Side-chain swaps in a minibinder against Aeropyrum 6-pyruvoyl-tetrahydropterin synthase

An exposed strand edge offers backbone hydrogen bonds to almost any sequence, so a binder must find its specificity in the side chains around it. This site on 6-pyruvoyl-tetrahydropterin synthase from Aeropyrum makes that a problem of mixed chemistry: the strand carries both arginines and aliphatic residues, and the neighbouring helix and loop carry acids. All structures and outcomes here come from prediction, and none from experiment.

Target sequence: MGQEFFEVCSSTEISVAVTAEKLGYNSLHGHDITVTACYCGPPLDTERIAAALDEALAPARRASLEEAIGERGAIAEDLLVWLASRLPDRIEASRLCLLEARWSRLPRIVRLRLQ

Starting sequence of the 94-residue binder: NPPPNTELLYRERKRATFKNKKGDDIELLFLQEVRKKKDGKVIVTMVITLYKNGKRKMRLEQIQELDLDDPELEKIIKQGAALYERLKEKFKNQ

Structure prediction before any mutation:
Amino acid sequence: MGQEFFEVCSSTEISVAVTAEKLGYNSLHGHDITVTACYCGPPLDTERIAAALDEALAPARRASLEEAIGERGAIAEDLLVWLASRLPDRIEASRLCLLEARWSRLPRIVRLRLQ
Amino acid sequence: NPPPNTELLYRERKRATFKNKKGDDIELLFLQEVRKKKDGKVIVTMVITLYKNGKRKMRLEQIQELDLDDPELEKIIKQGAALYERLKEKFKNQ
């Protein structure tokens, strides 16, 4: 019994020339990255997380990562730090406990743990 | 904990302490390693940890596997160090 404590996550994919960036912009699918946001604490509807994540990521879907973030030479770590500041406060920001970027076709993972 | 059965090829460790504009005590730690696996591939790891007033507020981790002769290896190492410098400046100005 007692308090329920969960890590509830939602993921979405973005296609970017993120890192060594500009290399391989030749492909619409070559640099797909799964971005995951997890909130800790009481249960919540994953659809809320998905909506928040999609809203926060929208600028990065419409522009290069450097343009969206405003950081020359931006890499995935910069994306996660930026995303942490952009996630809407419709979910208590203090509950955000993890952001992750995972490449679909490369053995590379970046994680930002908050607490 | 380093990955088991690996040989350390490169390690860079940095630490910075300072007050930000609000007067908070900030400590920023950086550790980047390149380790060689038995199969000849290398693992690059980078960890940046932020403490604010003695409390850990952020831990940023990167893990990547490459061939040892990959031309991107040096670039990845340099990007990690550059990120640490950008974050140091960012947190100094908060």
């Amino acid at each position: 019994m007692g308090q329920e404590f969960f890590e509830v996550c939602s993921s979405t994919e973005i296609s970017v020339a993120v890192t060594a960036e500009k290399l391989g912009y030749n492909s619409l699918h070559g640099h797909d990255i799964t971005v995951t946001a997890c909130y800790c604490g009481p249960p919540l509807d994953t659809e809320r997380i998905a909506a928040a994540l999609d809203e926060a990521l929208a600028p990065a879907r419409r522009a290069s990562l450097e343009e969206a973030i405003g950081e020359r030479g931006a890499i995935a770590e910069d994306l996660l730090v930026w995303l942490a500041s952009r996630l809407p406060d419709r979910i208590e920001a203090s509950r955000l406990c993890l952001l992750e970027a995972r490449w679909s076709r490369l053995p590379r993972i970046v994680r930002l743990r908050l607490q | 904990n380093p990955p088991p059965n690996t040989e350390l090829l490169y390690r860079e460790r940095k630490r910075a302490t300072f007050k930000n504009k609000k007067g908070d005590d900030i400590e920023l730690l950086f550790l980047q390693e390149v380790r060689k696996k038995k199969d000849g591939k290398v693992i690059v790891t980078m960890v940046i940890t932020l403490y604010k007033n003695g409390k850990r507020k952020m831990r940023l981790e990167q893990i990547q596997e490459l061939d040892l002769d990959d031309p991107e290896l040096e670039k990845i190492i340099k990007q990690g160090a550059a990120l640490y410098e950008r974050l140091k400046e960012k947190f100094k100005n908060q």

The binder lays its fourth strand along target residues P107 to R113, and sets its helix against target E71, I75, E77, D78 and V81. Residues belong to the binder unless marked as the target's. Each mutant is made from, and compared with, the best design so far, called the incumbent.

The binder is first changed by I63L and G80Y, and the predicted result is enhanced binding. Strand position 63 keeps its backbone hydrogen bond to target I109. On the helix, glycine had no steady contact, whereas Y80 rests against target I75 and E77 and hydrogen-bonds to target E77 and R108. M46, Q62 and Q79 each give up a contact there. The tyrosine plausibly fills unused space, though neither swap is tested alone. Both are carried forward.

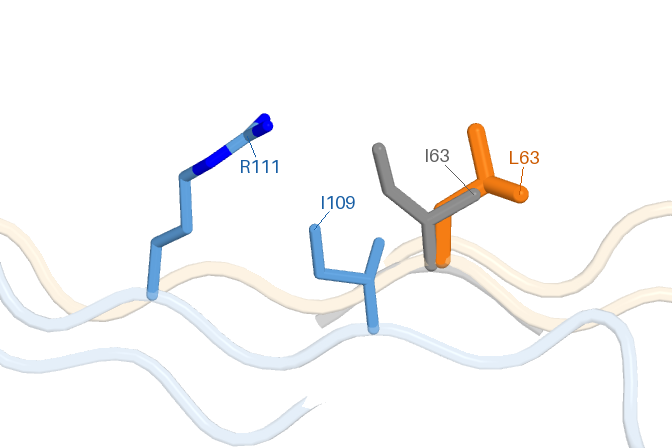
I63L beside target I109 and R111, with the old side chain gray, the new one orange and target residues blue. Each close-up shows one of several predicted models, with close polar atoms joined by dashes; a bond that most other predictions lack is treated as absent in the text.

Versus the incumbent, the mutant with E61K and E65D is predicted to bind far worse. Both strand positions keep their backbone bonds, and D65 still touches target P107. Lysine gives up the salt bridge from E61 to target R113, which may contribute, but the contacts do not establish the cause of so large a drop.

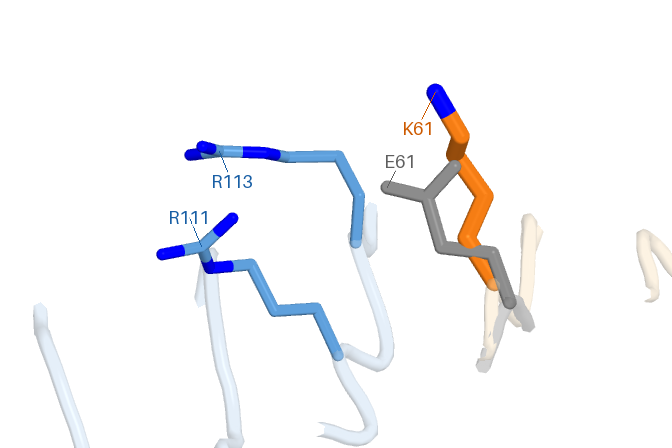
E61K with target R111 and R113.

With R59E, L63I and Y80Q introduced, computed affinity holds steady. The strand's backbone bonds survive. Q80 loses the ring's packing and the bond to target R108 but still hydrogen-bonds to target E77, while Q62, Q79 and L83 pick up the packing. This may compensate, and the incumbent stays.

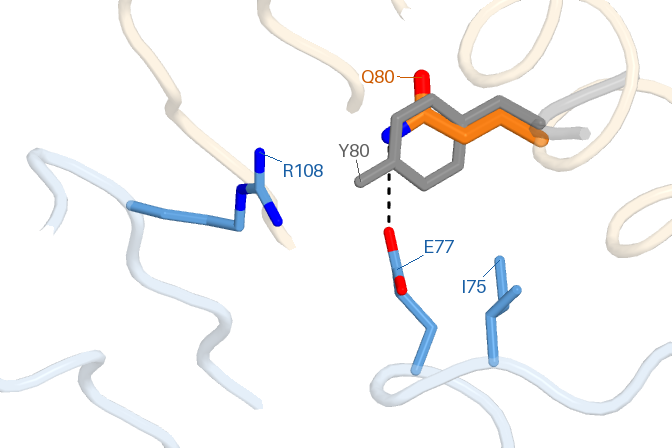
Y80Q with target I75, E77 and R108.

Q64D with Y80I makes a much poorer predicted binder. On the strand, D64 gains a salt bridge to target R108, but I80, which has no polar group, makes no steady contact, and R86 lets go of target E71. The new charge pair is not enough to save this combination.

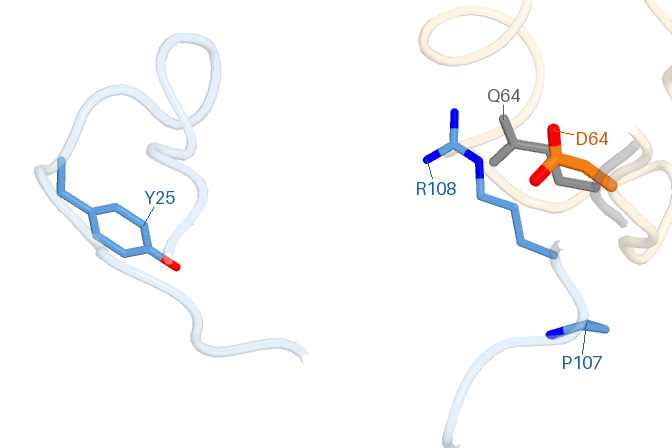
Q64D with target Y25, P107 and R108.

As for L60E and Q62L, the modelled binder ends up binding far worse. L60 lay against target E77 and L112, and Q62 against target V110. The mutant cannot be placed reliably, so its contacts are unknown. A carboxylate between a leucine and another acid is a likely liability, although Q62L may share the blame.

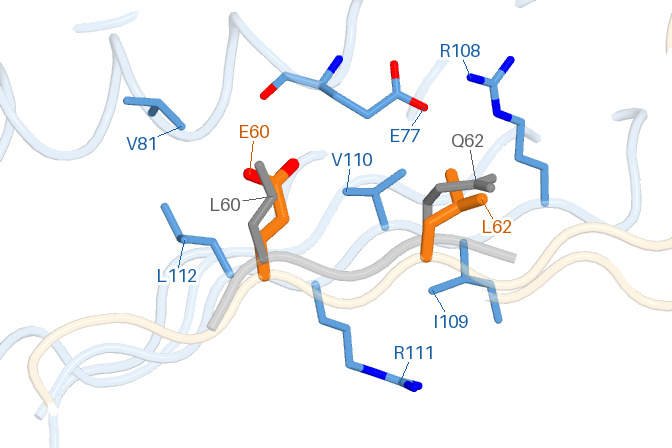
L60E and Q62L with target E77, V81 and R108 to L112.

Together, Q64L, E65N and Y80H compromise predicted affinity. L64 still touches target R108, and N65 keeps its contacts with target P107. H80 retains the hydrogen bond to target E77 but loses the packing and the bond to target R108, which Q62 takes up. Since a smaller polar residue at 80 was tolerated earlier, the strand swaps may matter more.

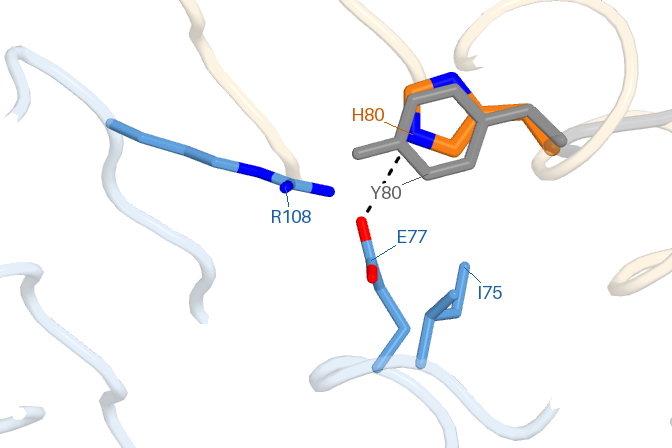
Y80H with target I75, E77 and R108.

The next swaps are R59G, Q64D and Y80H, and a large impairment of binding is predicted. G59 keeps its backbone bond to target R113, though glycine generally destabilizes strands. D64 again pairs with target R108, and H80 bonds only to target E77. Aspartate, also a poor strand former, is common to two severe losses, but is never isolated.

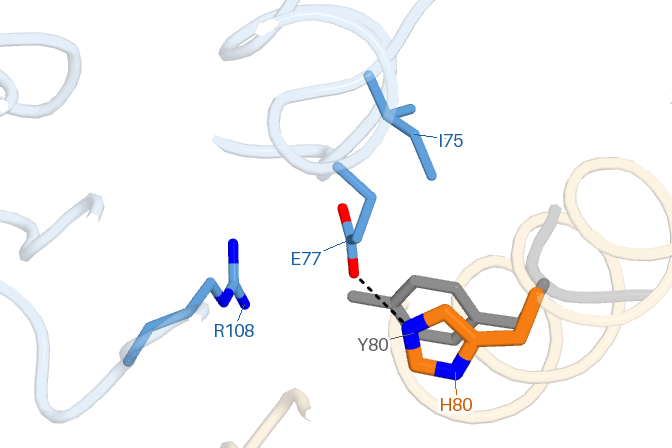
Y80H in this mutant, with target I75, E77 and R108.

Against the incumbent, K57I with M58E is expected to bind much worse. Position 57, previously at the fringe of the interface, gains a backbone bond to target Q115. M58 covered target L112 and L114, while glutamate reaches only the latter. Placing a charge against these leucines probably costs more than the longer strand pairing returns.

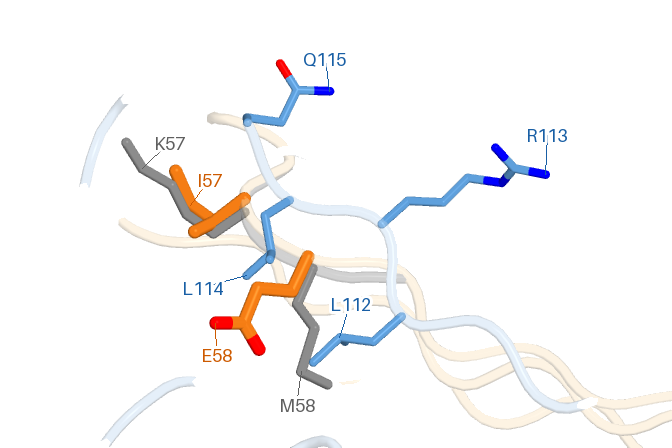
M58E and K57I with target L112 to Q115.

When K52R, R56E and Q62A are introduced, predicted affinity rises. Position 52, on the third strand, makes no steady contact either way, and E56 only grazes target Q115. Position 62 shifts its contact from target V110 to target E77, Q79 regains target I75, and Y80 loses its bond to target R108. The smaller alanine may let the surfaces settle together, but the contacts give no clear explanation. All three swaps enter the incumbent, in which K57 also pairs with the backbone of target Q115 and L87 touches target V81.

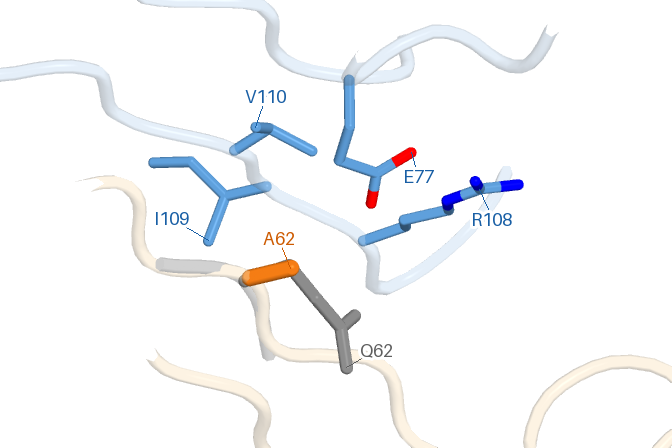
Q62A with target E77 and R108 to V110.

Y80H and K90E give an equivalent binder in the prediction, and are not kept. H80 touches and hydrogen-bonds to target E77 but leaves target I75. Further along the helix, positions 87 and 90 both lose target V81. New bonds from Q79 to the backbone of target R72 and G73 may offset this.

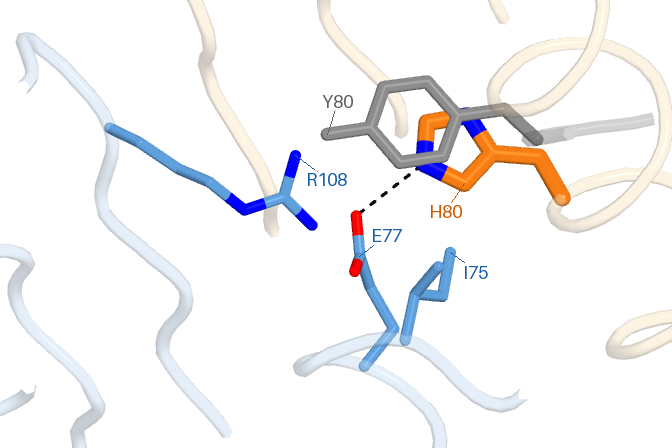
Y80H with target I75, E77 and R108 nearby.

With E56K, K57F and E61R, the modelled binder ends up binding about as well as before, so the incumbent stands. K56 remains peripheral, and the backbone bonds to target Q115 and R111 persist. R86 trades its salt bridge with target E71 for a bond to the backbone of target G73. Position 61 accepts a positive charge here, so charge alone is a doubtful explanation for the earlier E61K and E65D result.

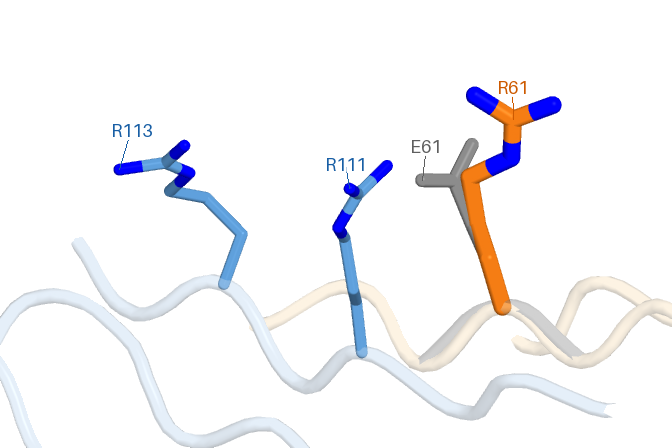
E61R with target R111 and R113.

The E56Q and M58V pair spares computed affinity, without displacing the incumbent. Q56 only brushes target Q115. Like glutamate before it, V58 loses target L112 and keeps target L114. The differing outcomes suggest that nonpolar character matters more than reach at 58.

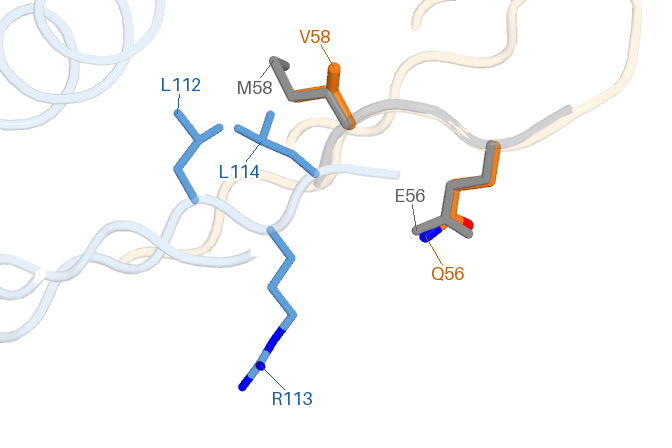
M58V and E56Q with target L112, R113 and L114.

The binder next receives P3F, L68E and Y80Q, with no net effect on predicted binding, and none is retained. Loop positions 3 and 68 make no steady target contact before or after. Q80 again sheds the ring's packing but keeps the hydrogen bond to target E77, which may be the more useful interaction.

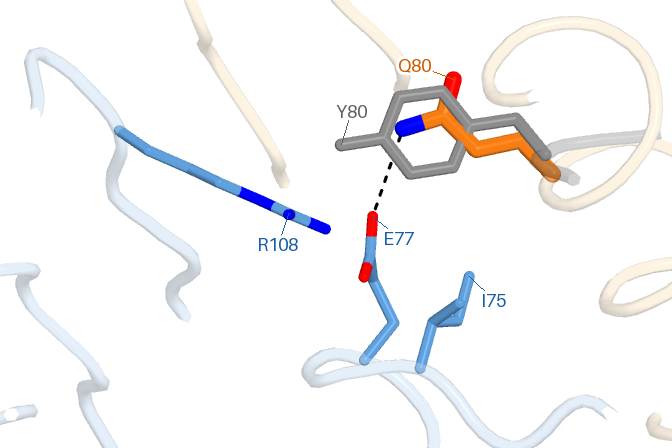
Y80Q near target I75, E77 and R108.

Compared with the incumbent, which stays, the K57Q, E65Y and K90I mutant is predicted to bind equally well. Q57 and Y65 keep their backbone bonds to target Q115 and P107, as suits positions held mainly through the main chain. I90 leaves target V81, R86 loses its salt bridge to target E71, and L63 gains packing against target I109.

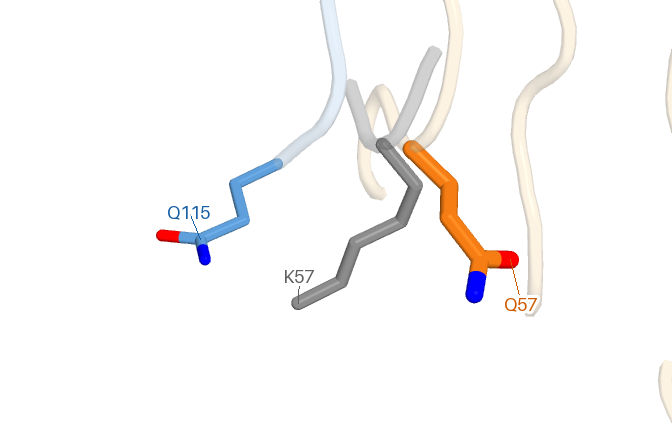
K57Q with target Q115.

After E61Q, L63I and L87I, expected affinity is level, and the incumbent is unchanged. The backbone bonds to target R111 and I109 hold, while I87 scarcely reaches target V81. R86 once more exchanges its salt bridge with target E71 for the backbone of target G73, but remains paired with target D78.

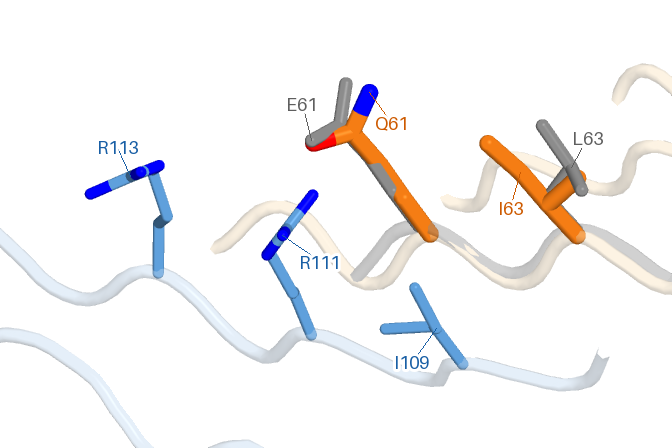
E61Q and L63I with target I109, R111 and R113.

E61Q, R86Q and K90R make a far poorer predicted binder. Q61 keeps its backbone bond. R86 formed salt bridges with target E71 and D78, whereas glutamine offers only a hydrogen bond to the former. R90 leaves target V81 to pair with target E71, yet nothing replaces the bridge to target D78. As E61Q and other swaps at 90 were tolerated, R86Q is the likeliest cause.

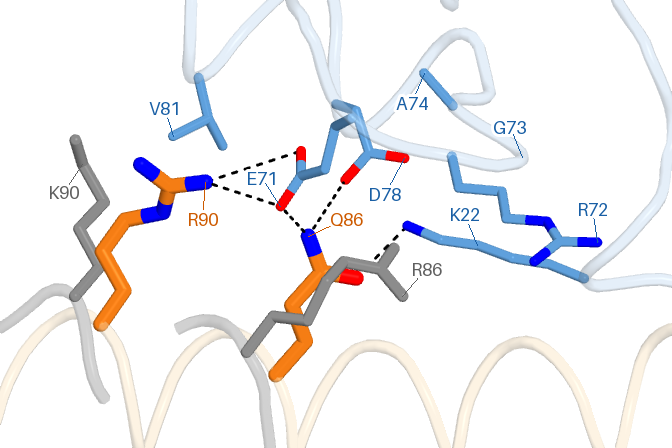
R86Q and K90R with target K22, E71 to A74, D78 and V81.

As for E65M and R86I, binding is predicted to be much weaker. M65 preserves the contacts with target P107. I86 loses both salt bridges and hardly meets target E71, again suggesting that this acidic patch needs a long, positive partner.

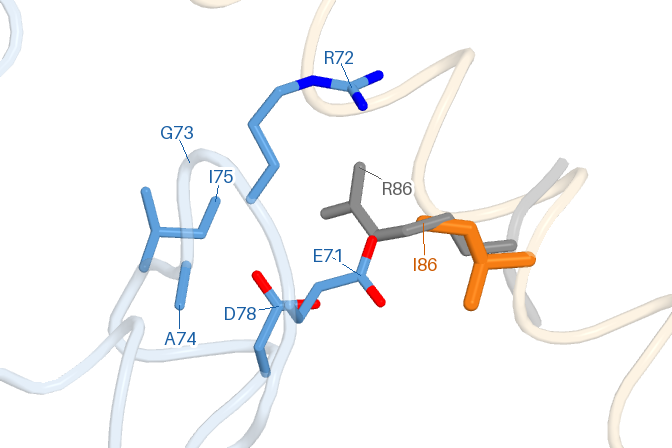
R86I with target E71 to I75 and D78.

The best design overall carries K52R, R56E, Q62A, I63L and G80Y. It has a confidently modelled interface and is predicted to bind far better than the start.

Final sequence: NPPPNTELLYRERKRATFKNKKGDDIELLFLQEVRKKKDGKVIVTMVITLYRNGKEKMRLEALQELDLDDPELEKIIKQYAALYERLKEKFKNQ

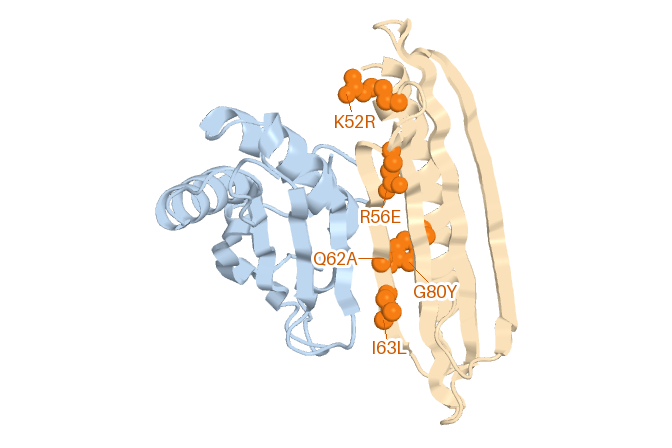
The final complex, with the target pale blue, the binder pale orange and side chains that differ from the start as orange spheres.

The predictions favor a binder strand that pairs through positions 57, 59, 61, 63 and 65 with the target edge from Q115 to P107. These positions accept varied side chains, though not every combination. Between them, the favored choices are nonpolar residues at 58 and 60 against the target's leucines, alanine at 62, and glutamine at 64 beside target R108. On the helix, the models favor tyrosine, glutamine or histidine at 80 to hydrogen-bond with target E77, and arginine at 86, whose bridge to target D78 appears more important than that to target E71. Contacts with target V81 seem more dispensable. Because the swaps came in groups, these assignments remain inferences, but the predictions argue against acids at 58, 60 or 64, isoleucine at 80, glycine at 59, E61K combined with E65D, and loss of the positive charge at 86.